# Designing a minibinder for an RsbRD N-terminal domain protein

The target is an RsbT co-antagonist protein RsbRD N-terminal domain-containing protein from Desulfovibrionaceae.

Target sequence: MHLIDLLRENREAVLERWFDLIVKTYPGLSSMFLHKKHRWGNPVGTNIDGAIAGLFDELLKDEAGEDLAPLIDTVVRIRTVQDYSPSEAVAILIFIKHVVREQFAKQIDAGEVPVSEVLQFESRVDTMMLVAFDIYTKCRNQLFELRLEDFKRHFSGVLRKKGITVDYPKFE

Starting binder: MSLAERLEKKIERFQENFDEFIEFVKKKIKKIEDGDDDDEAIEEIPEGLEYFEKNFEYDIQEQKILLRELRELMQ

In silico complex, binder last:
Amino acid sequence: MHLIDLLRENREAVLERWFDLIVKTYPGLSSMFLHKKHRWGNPVGTNIDGAIAGLFDELLKDEAGEDLAPLIDTVVRIRTVQDYSPSEAVAILIFIKHVVREQFAKQIDAGEVPVSEVLQFESRVDTMMLVAFDIYTKCRNQLFELRLEDFKRHFSGVLRKKGITVDYPKFE
Amino acid sequence: MSLAERLEKKIERFQENFDEFIEFVKKKIKKIEDGDDDDEAIEEIPEGLEYFEKNFEYDIQEQKILLRELRELMQ
């Protein structure tokens, strides 16, 4: 029995459990605001729900990696803006490994799903986490540059009103 | 402490120090706007901004190097 086939057959159950772990782990994204049936009142949950569905589908493709970056970017940008923690910003990607192990524990323990297939899937998730870390780094750099530019312009504006000019490295 | 924990604490500490600097800048800007003493702020703020810019660039380069090393190990 192939792990990929089990993942496809159980897509909705896997995604539902994955979403549940994300919601439980991040209290600022409570289940009330992240319930997938309430899309009008929960825009953050809708974005995460769509992104993990896309990530899941990409993980099952033979040539995963081409379309992963935009999906990971969506997830990482939501978390990076809120938390700034690299572990929290990318931890959601680890949860799919736990879901797969949990959901198919009996089939894995019985030897019906080869351990080699589980290890191959988890290696693909690890690659996805490296891409997410790269995206986190870009997000952190962009946020820092925006904050720094805003303060440089505000301070220069205050000094100009007082007739003082300040030369900043990298002001522009 | 693991590599991930070390990186996380380094980022957190940088962020905390930068937030404290930003609050310091806000207080100084308000004093300047109110017409109070601004001689030290005029000099301290540009020096602090340069310090954080330089240290942030080093932090980002360190993260990029770590990512490259991890990719080489995982292939």

All structures and binding effects here are computed, and none has been tested experimentally.

## Step 1: D19T+I22V

On the binder's first helix, D19 forms a salt bridge with target R147, and I22 rests on target F151. What would you expect D19T+I22V to do to binding?

Prediction: Probably weaken it. No reliable pose emerges. Threonine lacks the charge and valine has less reach, so either could be responsible.

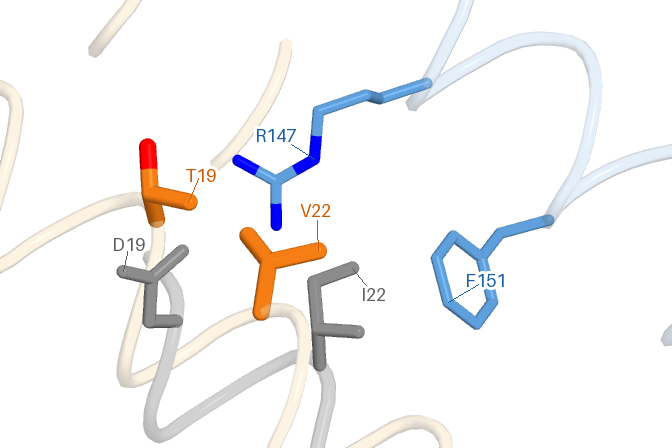
D19T+I22V, overlaid on the earlier pose near target R147 and F151, with old side chains gray, new ones orange and target residues blue. Throughout, dashed lines are the polar contacts of just the one model drawn; a bond that most other predictions lack is treated as absent in the text.

## Step 2: F18H+I32L

Binder F18 lies against target F144 and R147. Binder I32 touches target V158 and K162, with a backbone hydrogen bond to the latter. Is binding gained or reduced with F18H+I32L?

Prediction: Reduced, and the binder's placement is uncertain. Histidine may be too polar beside F144, though leucine's different branching could also matter.

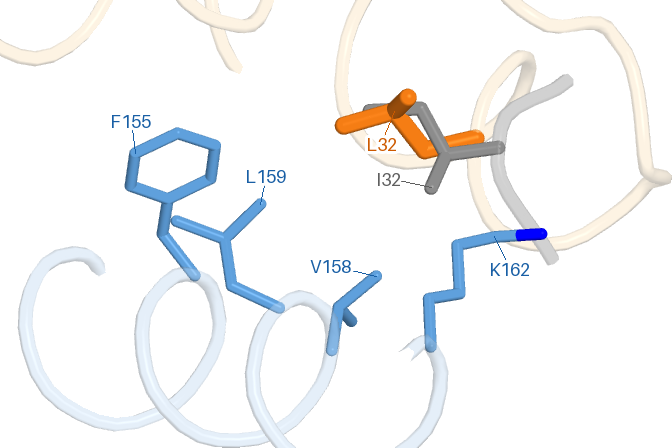
I32L near target F155, V158, L159 and K162.

## Step 3: E53Y+L70Y

On the binder's second helix, E53 touches target L148 and pairs with K152, while L70 meets target L130. Does E53Y+L70Y improve on the baseline, our best design so far?

Prediction: No, it is a setback, with no dependable pose. Losing the salt bridge or accommodating two large rings may be the cost.

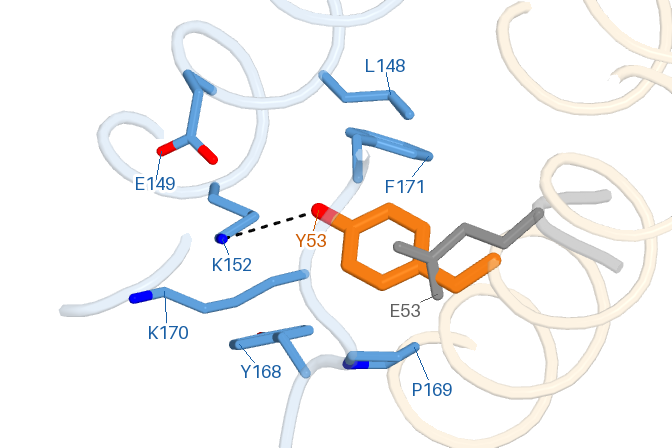
E53Y near target L148, K152 and Y168.

## Step 4: E8D+F18M+I42A

Binder E8 hydrogen-bonds to target S85 and S87 and touches P86. Binder F18 contacts target F144 and R147, and binder I42 meets target I164. Will E8D+F18M+I42A engage the target more strongly?

Prediction: No, less strongly. The model cannot place it convincingly. Removing a ring and trimming isoleucine plausibly sacrifice hydrophobic contact, but no mutation is isolated.

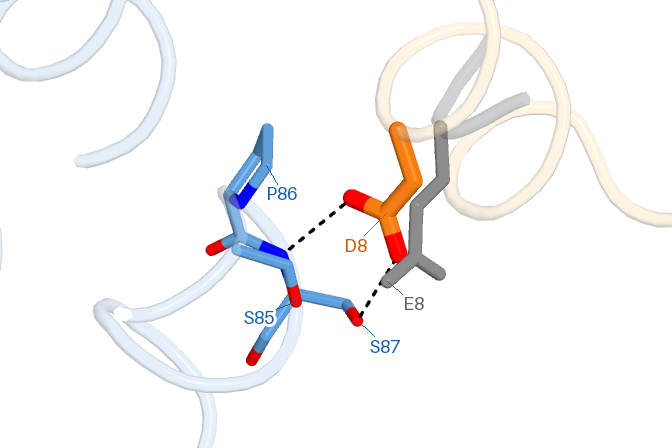
E8D beside target S85, P86 and S87.

## Step 5: I45F+L66W

Binder I45 and L66 lean on target F155 and F133, respectively. Does I45F+L66W strengthen or weaken binding?

Prediction: It weakens it, leaving the pose unresolved. Aromatic rings can pair well, but these larger side chains may not fit.

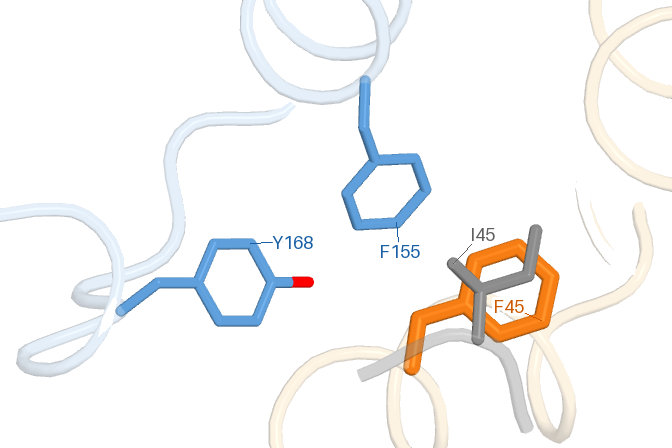
I45F near target F155 and Y168.

## Step 6: Q15H+F18Y+E57R

Binder Q15 grazes target Y84 and R147, binder F18 sits on target F144 and R147, and binder E57 has no consistent partner. After Q15H+F18Y+E57R, does the binder attach better?

Prediction: No, less well, and without a trustworthy pose. Another replacement of F18 accompanies a loss, suggesting that phenylalanine suits this spot, though the other mutations cloud that inference.

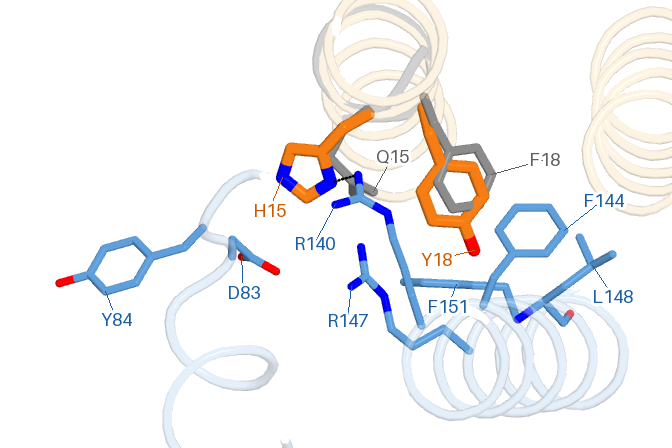
Q15H and F18Y near target Y84, F144 and R147.

## Step 7: L49W+E50D+E53Q

Binder L49 contacts target L148 and Y168, binder E50 brushes target P169, and binder E53 touches target L148 and pairs with K152. What should L49W+E50D+E53Q do to binding?

Prediction: Probably weaken it. The binding geometry is unclear. As in step 3, the charge facing K152 disappears, and tryptophan may also crowd its neighbors.

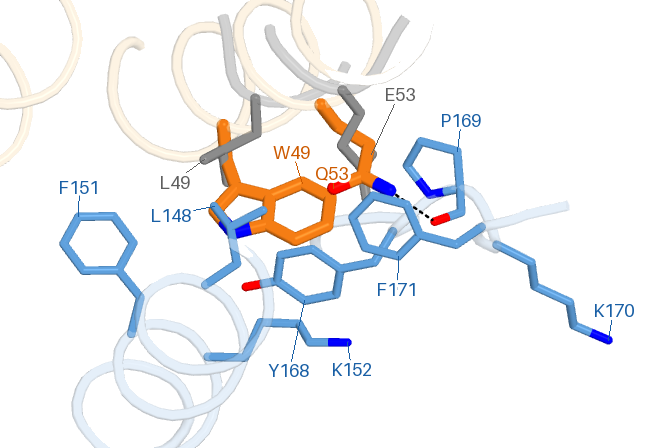
L49W and E53Q near target L148, K152 and Y168.

## Step 8: I29T+E50M

Binder I29 sits against target H154, F155 and V158, while binder E50 just reaches target P169. Is binding gained or reduced with I29T+E50M?

Prediction: Neither; it is about unchanged, so the baseline stays. Binder T29 keeps target F155 and V158 but loses H154, and binder M50 settles onto target P169. The changes may offset each other, or both may matter little.

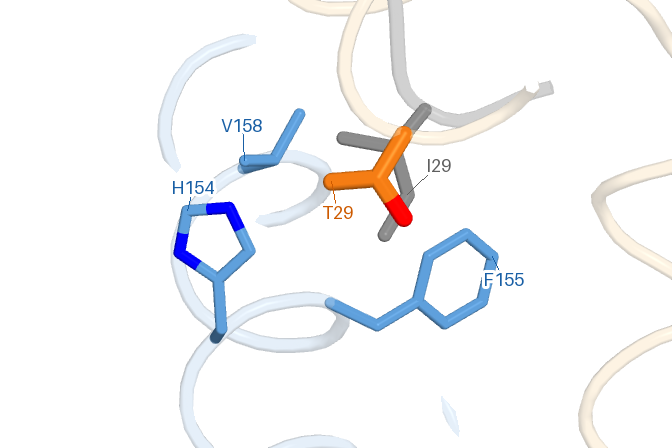
I29T beside target H154, F155 and V158.

## Step 9: F14Y+K26F+L66S

Binder F14 meets target F144, binder K26 has no regular partner, and binder L66 touches target F133. Is F14Y+K26F+L66S an improvement on the baseline?

Prediction: No, it falls behind, with no credible pose. Hydroxyl groups at positions 14 and 66 may suit their nonpolar partners poorly.

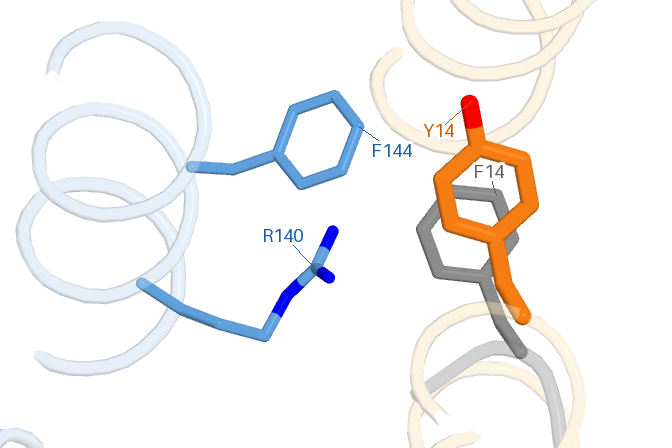
F14Y near target R140 and F144.

## Step 10: E8D+I29V

Binder E8 touches target P86 and hydrogen-bonds to the flanking serines, while binder I29 contacts target H154, F155 and V158. Will E8D+I29V engage the target more strongly?

Prediction: Yes, far more strongly, and this becomes the baseline. Binder D8 keeps both serine bonds and adds one to the backbone of target S87. Binder V29 trades target H154 for L159. Elsewhere, binder V25 and K26 gain target F155, although binder I45 loses it and I32 loses its backbone bond.

The shorter side chains may allow a closer fit. E8D also appeared in step 4, so its benefit, if any, depends on the accompanying mutations.

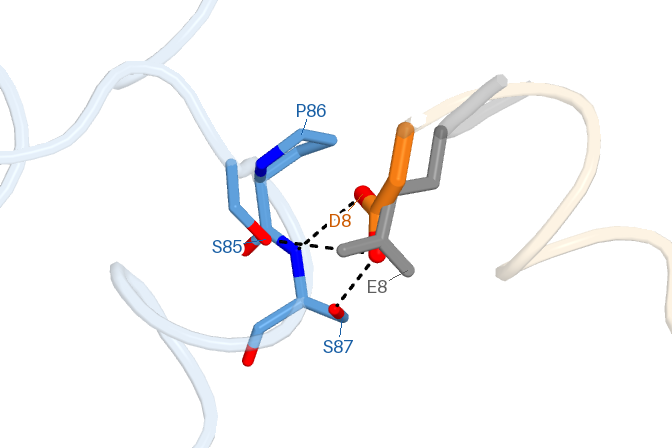
E8D beside target S85, P86 and S87.

## Step 11: I11R+E57L

Binder I11 rests on target P86 and R140, and binder E57 now forms a salt bridge with target K170. Does I11R+E57L strengthen or weaken binding?

Prediction: It weakens it greatly, and no clear pose remains. Arginine brings positive charge near R140, while leucine cannot pair with K170. Either could hurt.

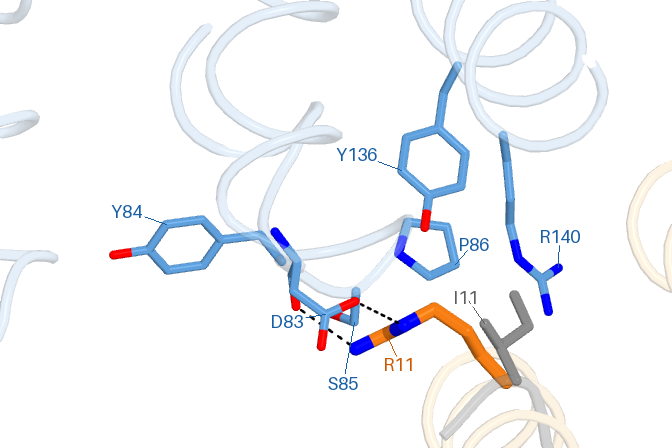
I11R near target P86, Y136 and R140.

## Step 12: E12A+D39Q+K54Q

Binder D39 forms a salt bridge with target K162, whereas binder E12 and K54 lack lasting target contacts. After E12A+D39Q+K54Q, does the binder attach better?

Prediction: No, much less well, and its placement is unreliable. Glutamine cannot keep the salt bridge, but with three charges removed together, the contacts alone do not identify the cause.

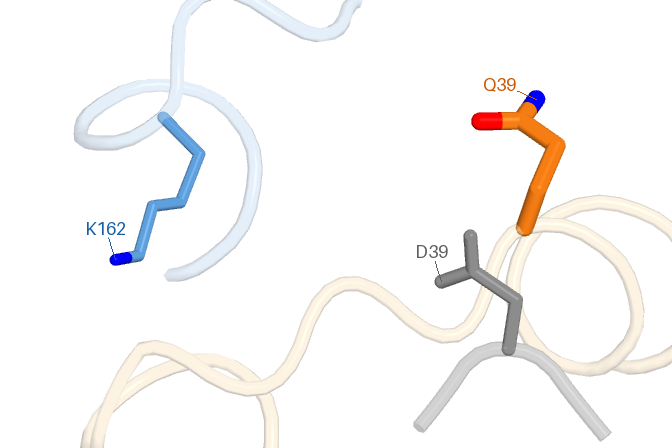
D39Q near target K162.

## Step 13: I42V+L70F+R71L

Binder I42 contacts target K162 and I164, binder L70 meets target L130, and binder R71 skims target L130 and D134. What would you expect from I42V+L70F+R71L?

Prediction: Probably much weaker binding, with no convincing pose. Shortening position 42 and putting a ring at 70 echo earlier losses, so either may disturb the fit.

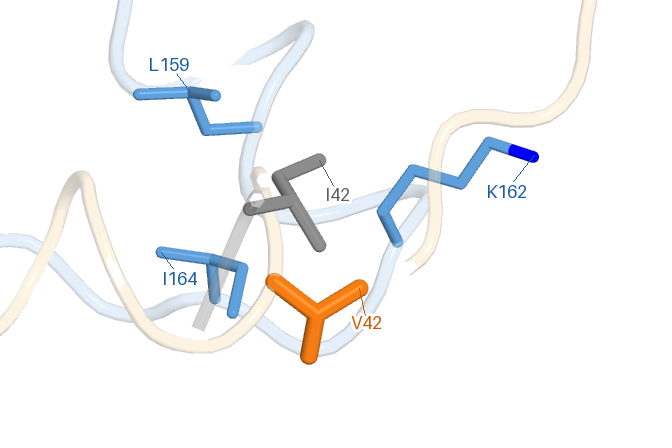
I42V, overlaid on the earlier pose near target L159, K162 and I164.

## Step 14: F14M+V25G

Binder F14 lies on target F144, and binder V25 touches target F151 and F155. Is binding gained or reduced with F14M+V25G?

Prediction: Gained, giving a new baseline. Binder M14 retains target F144, while binder G25 hardly reaches target F151. The pose shifts: binder L7 gains target T137 and binder Q15 gains target F144, though binder F18 loses target R147. Flexible methionine and the space left by glycine may together let the helix settle differently.

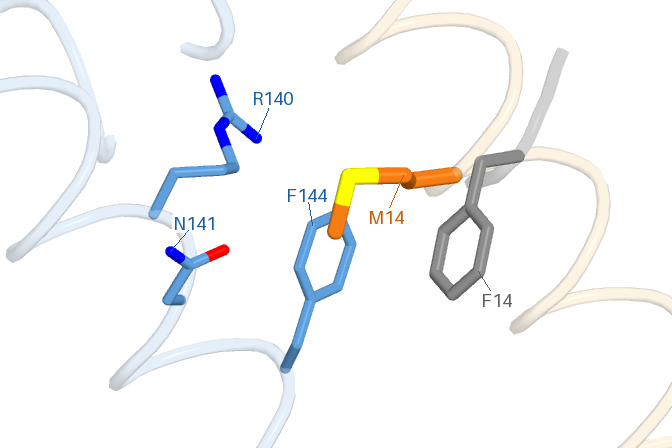
F14M near target R140, N141 and F144.

## Step 15: D8E+D19S

Binder D8 touches target P86 and S87, hydrogen-bonding to the serine's side chain and backbone. Binder D19 pairs with target R147. Is D8E+D19S an improvement on the baseline?

Prediction: No, it is a large setback. Binder E8 keeps a hydrogen bond to target S87 but loses the backbone one, and binder S19 only grazes target R147. Both aspartates may be useful anchors, though their effects are not separated.

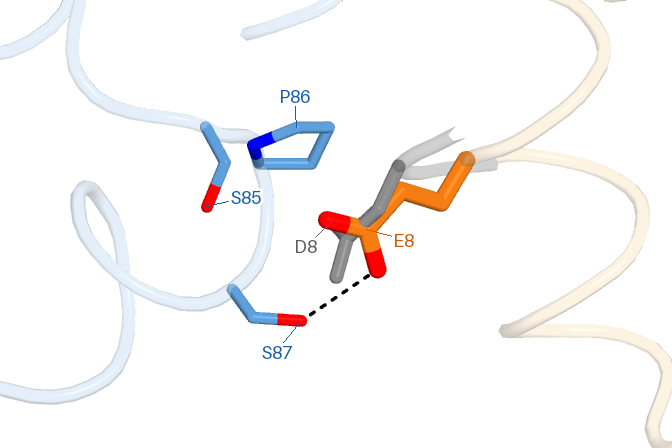
D8E beside target S85, P86 and S87.

## Step 16: F18M+I42A+M74H

Binder F18 contacts target F144, binder I42 meets target L159 and I164, and binder M74 touches target D126, M129 and L130. Will F18M+I42A+M74H engage the target more strongly?

Prediction: No, far less strongly, and the pose is in doubt. F18M+I42A recurs from step 4, suggesting that this pair gives up useful hydrophobic contact. Histidine may add to the cost.

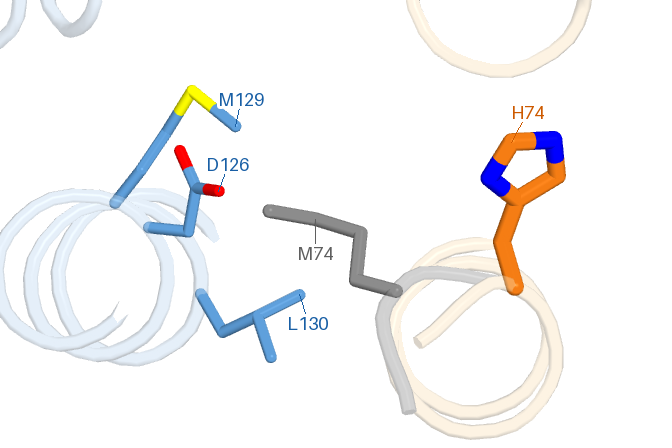
M74H, overlaid on the earlier pose near target D126, M129 and L130.

## Step 17: F18E+L67F

Binder F18 rests on target F144, and binder L67 contacts target F133 and T137. Does F18E+L67F strengthen or weaken binding?

Prediction: It weakens it. Binder E18 still touches target F144 and forms a salt bridge with R140, while binder F67 meets target L130, F133 and D134. However, binder M14 and Q15 both lose target F144. The new charge pair may not repay the poorer coverage of that ring.

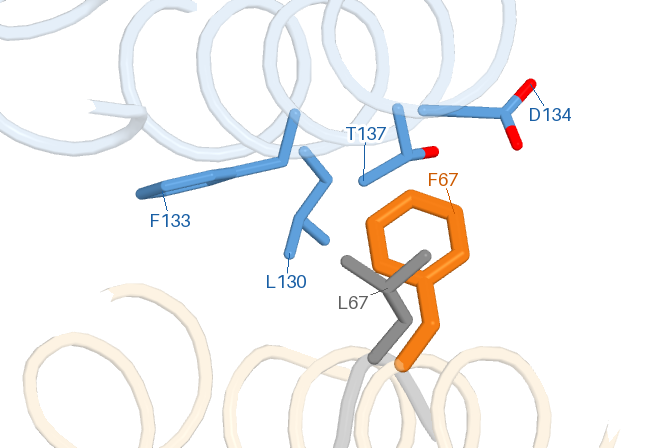
L67F near target L130, F133, D134 and T137.

## Step 18: D39Q+P46L+L70M

Binder D39 now has no stable partner. Binder P46 touches target F155, Y168 and F171, and binder L70 meets target L130 and F133. After D39Q+P46L+L70M, does the binder attach better?

Prediction: Yes, and all three mutations carry forward. Binder L46 contacts target F155, V166 and Y168, binder M70 keeps only target F133, and Q39 remains free. Binder E53 gains a hydrogen bond to target Y168, and binder F18 regains target R147.

Leucine may fill this hydrophobic patch better and favor the helix more than proline does, although its contribution is not isolated. Unlike in step 12, D39Q has no salt bridge to break.

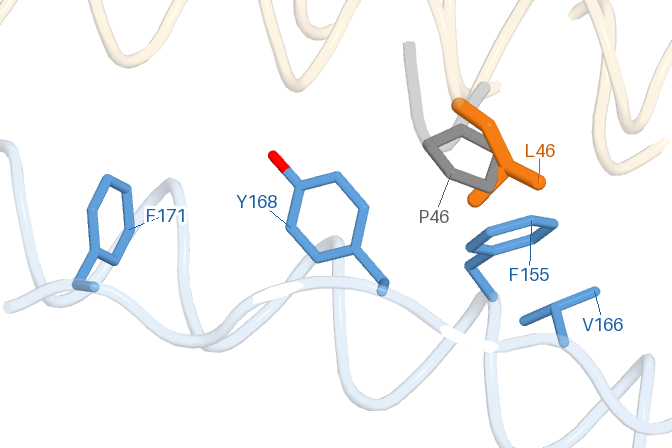
P46L near target F155, V166, Y168 and F171.

## What the predictions favor

The best design carries E8D+F14M+V25G+I29V+D39Q+P46L+L70M. It is predicted to bind far better than the starting binder, with a confidently modeled interface.

Final binder: MSLAERLDKKIERMQENFDEFIEFGKKKVKKIEDGDDDQEAIEEILEGLEYFEKNFEYDIQEQKILLREMRELMQ

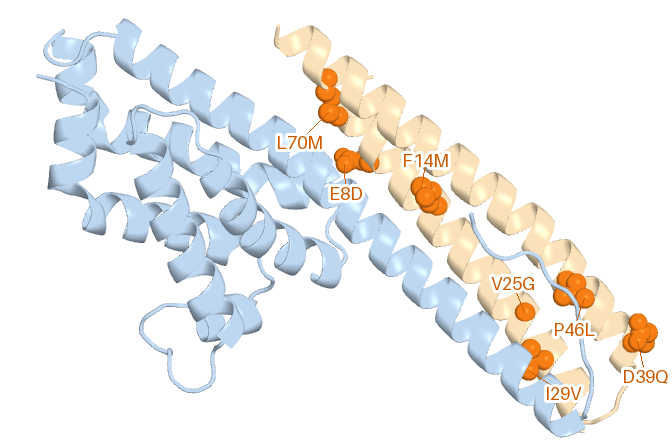
The final complex, with the target pale blue, the binder pale orange and side chains changed from the start shown as orange spheres.

The predictions favor broad nonpolar coverage of the target's helices. Binder L7 and I11 cover target P86, while binder L67, M70 and M74 line the patch around target L130 and F133. Binder M14, F18 and F56 surround target F144. Binder I22, V29, I32, I45, L46 and L49 cover the stretch around target F151 and F155, and binder I42 reaches target L159 and I164.

Acidic side chains supply the favored polar anchors: binder D8 at target S87, binder D19 at target R147, and binder E53 at target K152 and Y168.

Because mutations always come in groups, the cautions are tentative. The predictions argue against replacing binder F18, shortening I42, neutralizing D19 or E53, placing a positive charge at 11, or adding bulky rings at 45, 49, 66, 67 or 70. They favor keeping phenylalanine at 18 and the acidic anchors, and adjusting the fit around them with aliphatic side chains or methionine.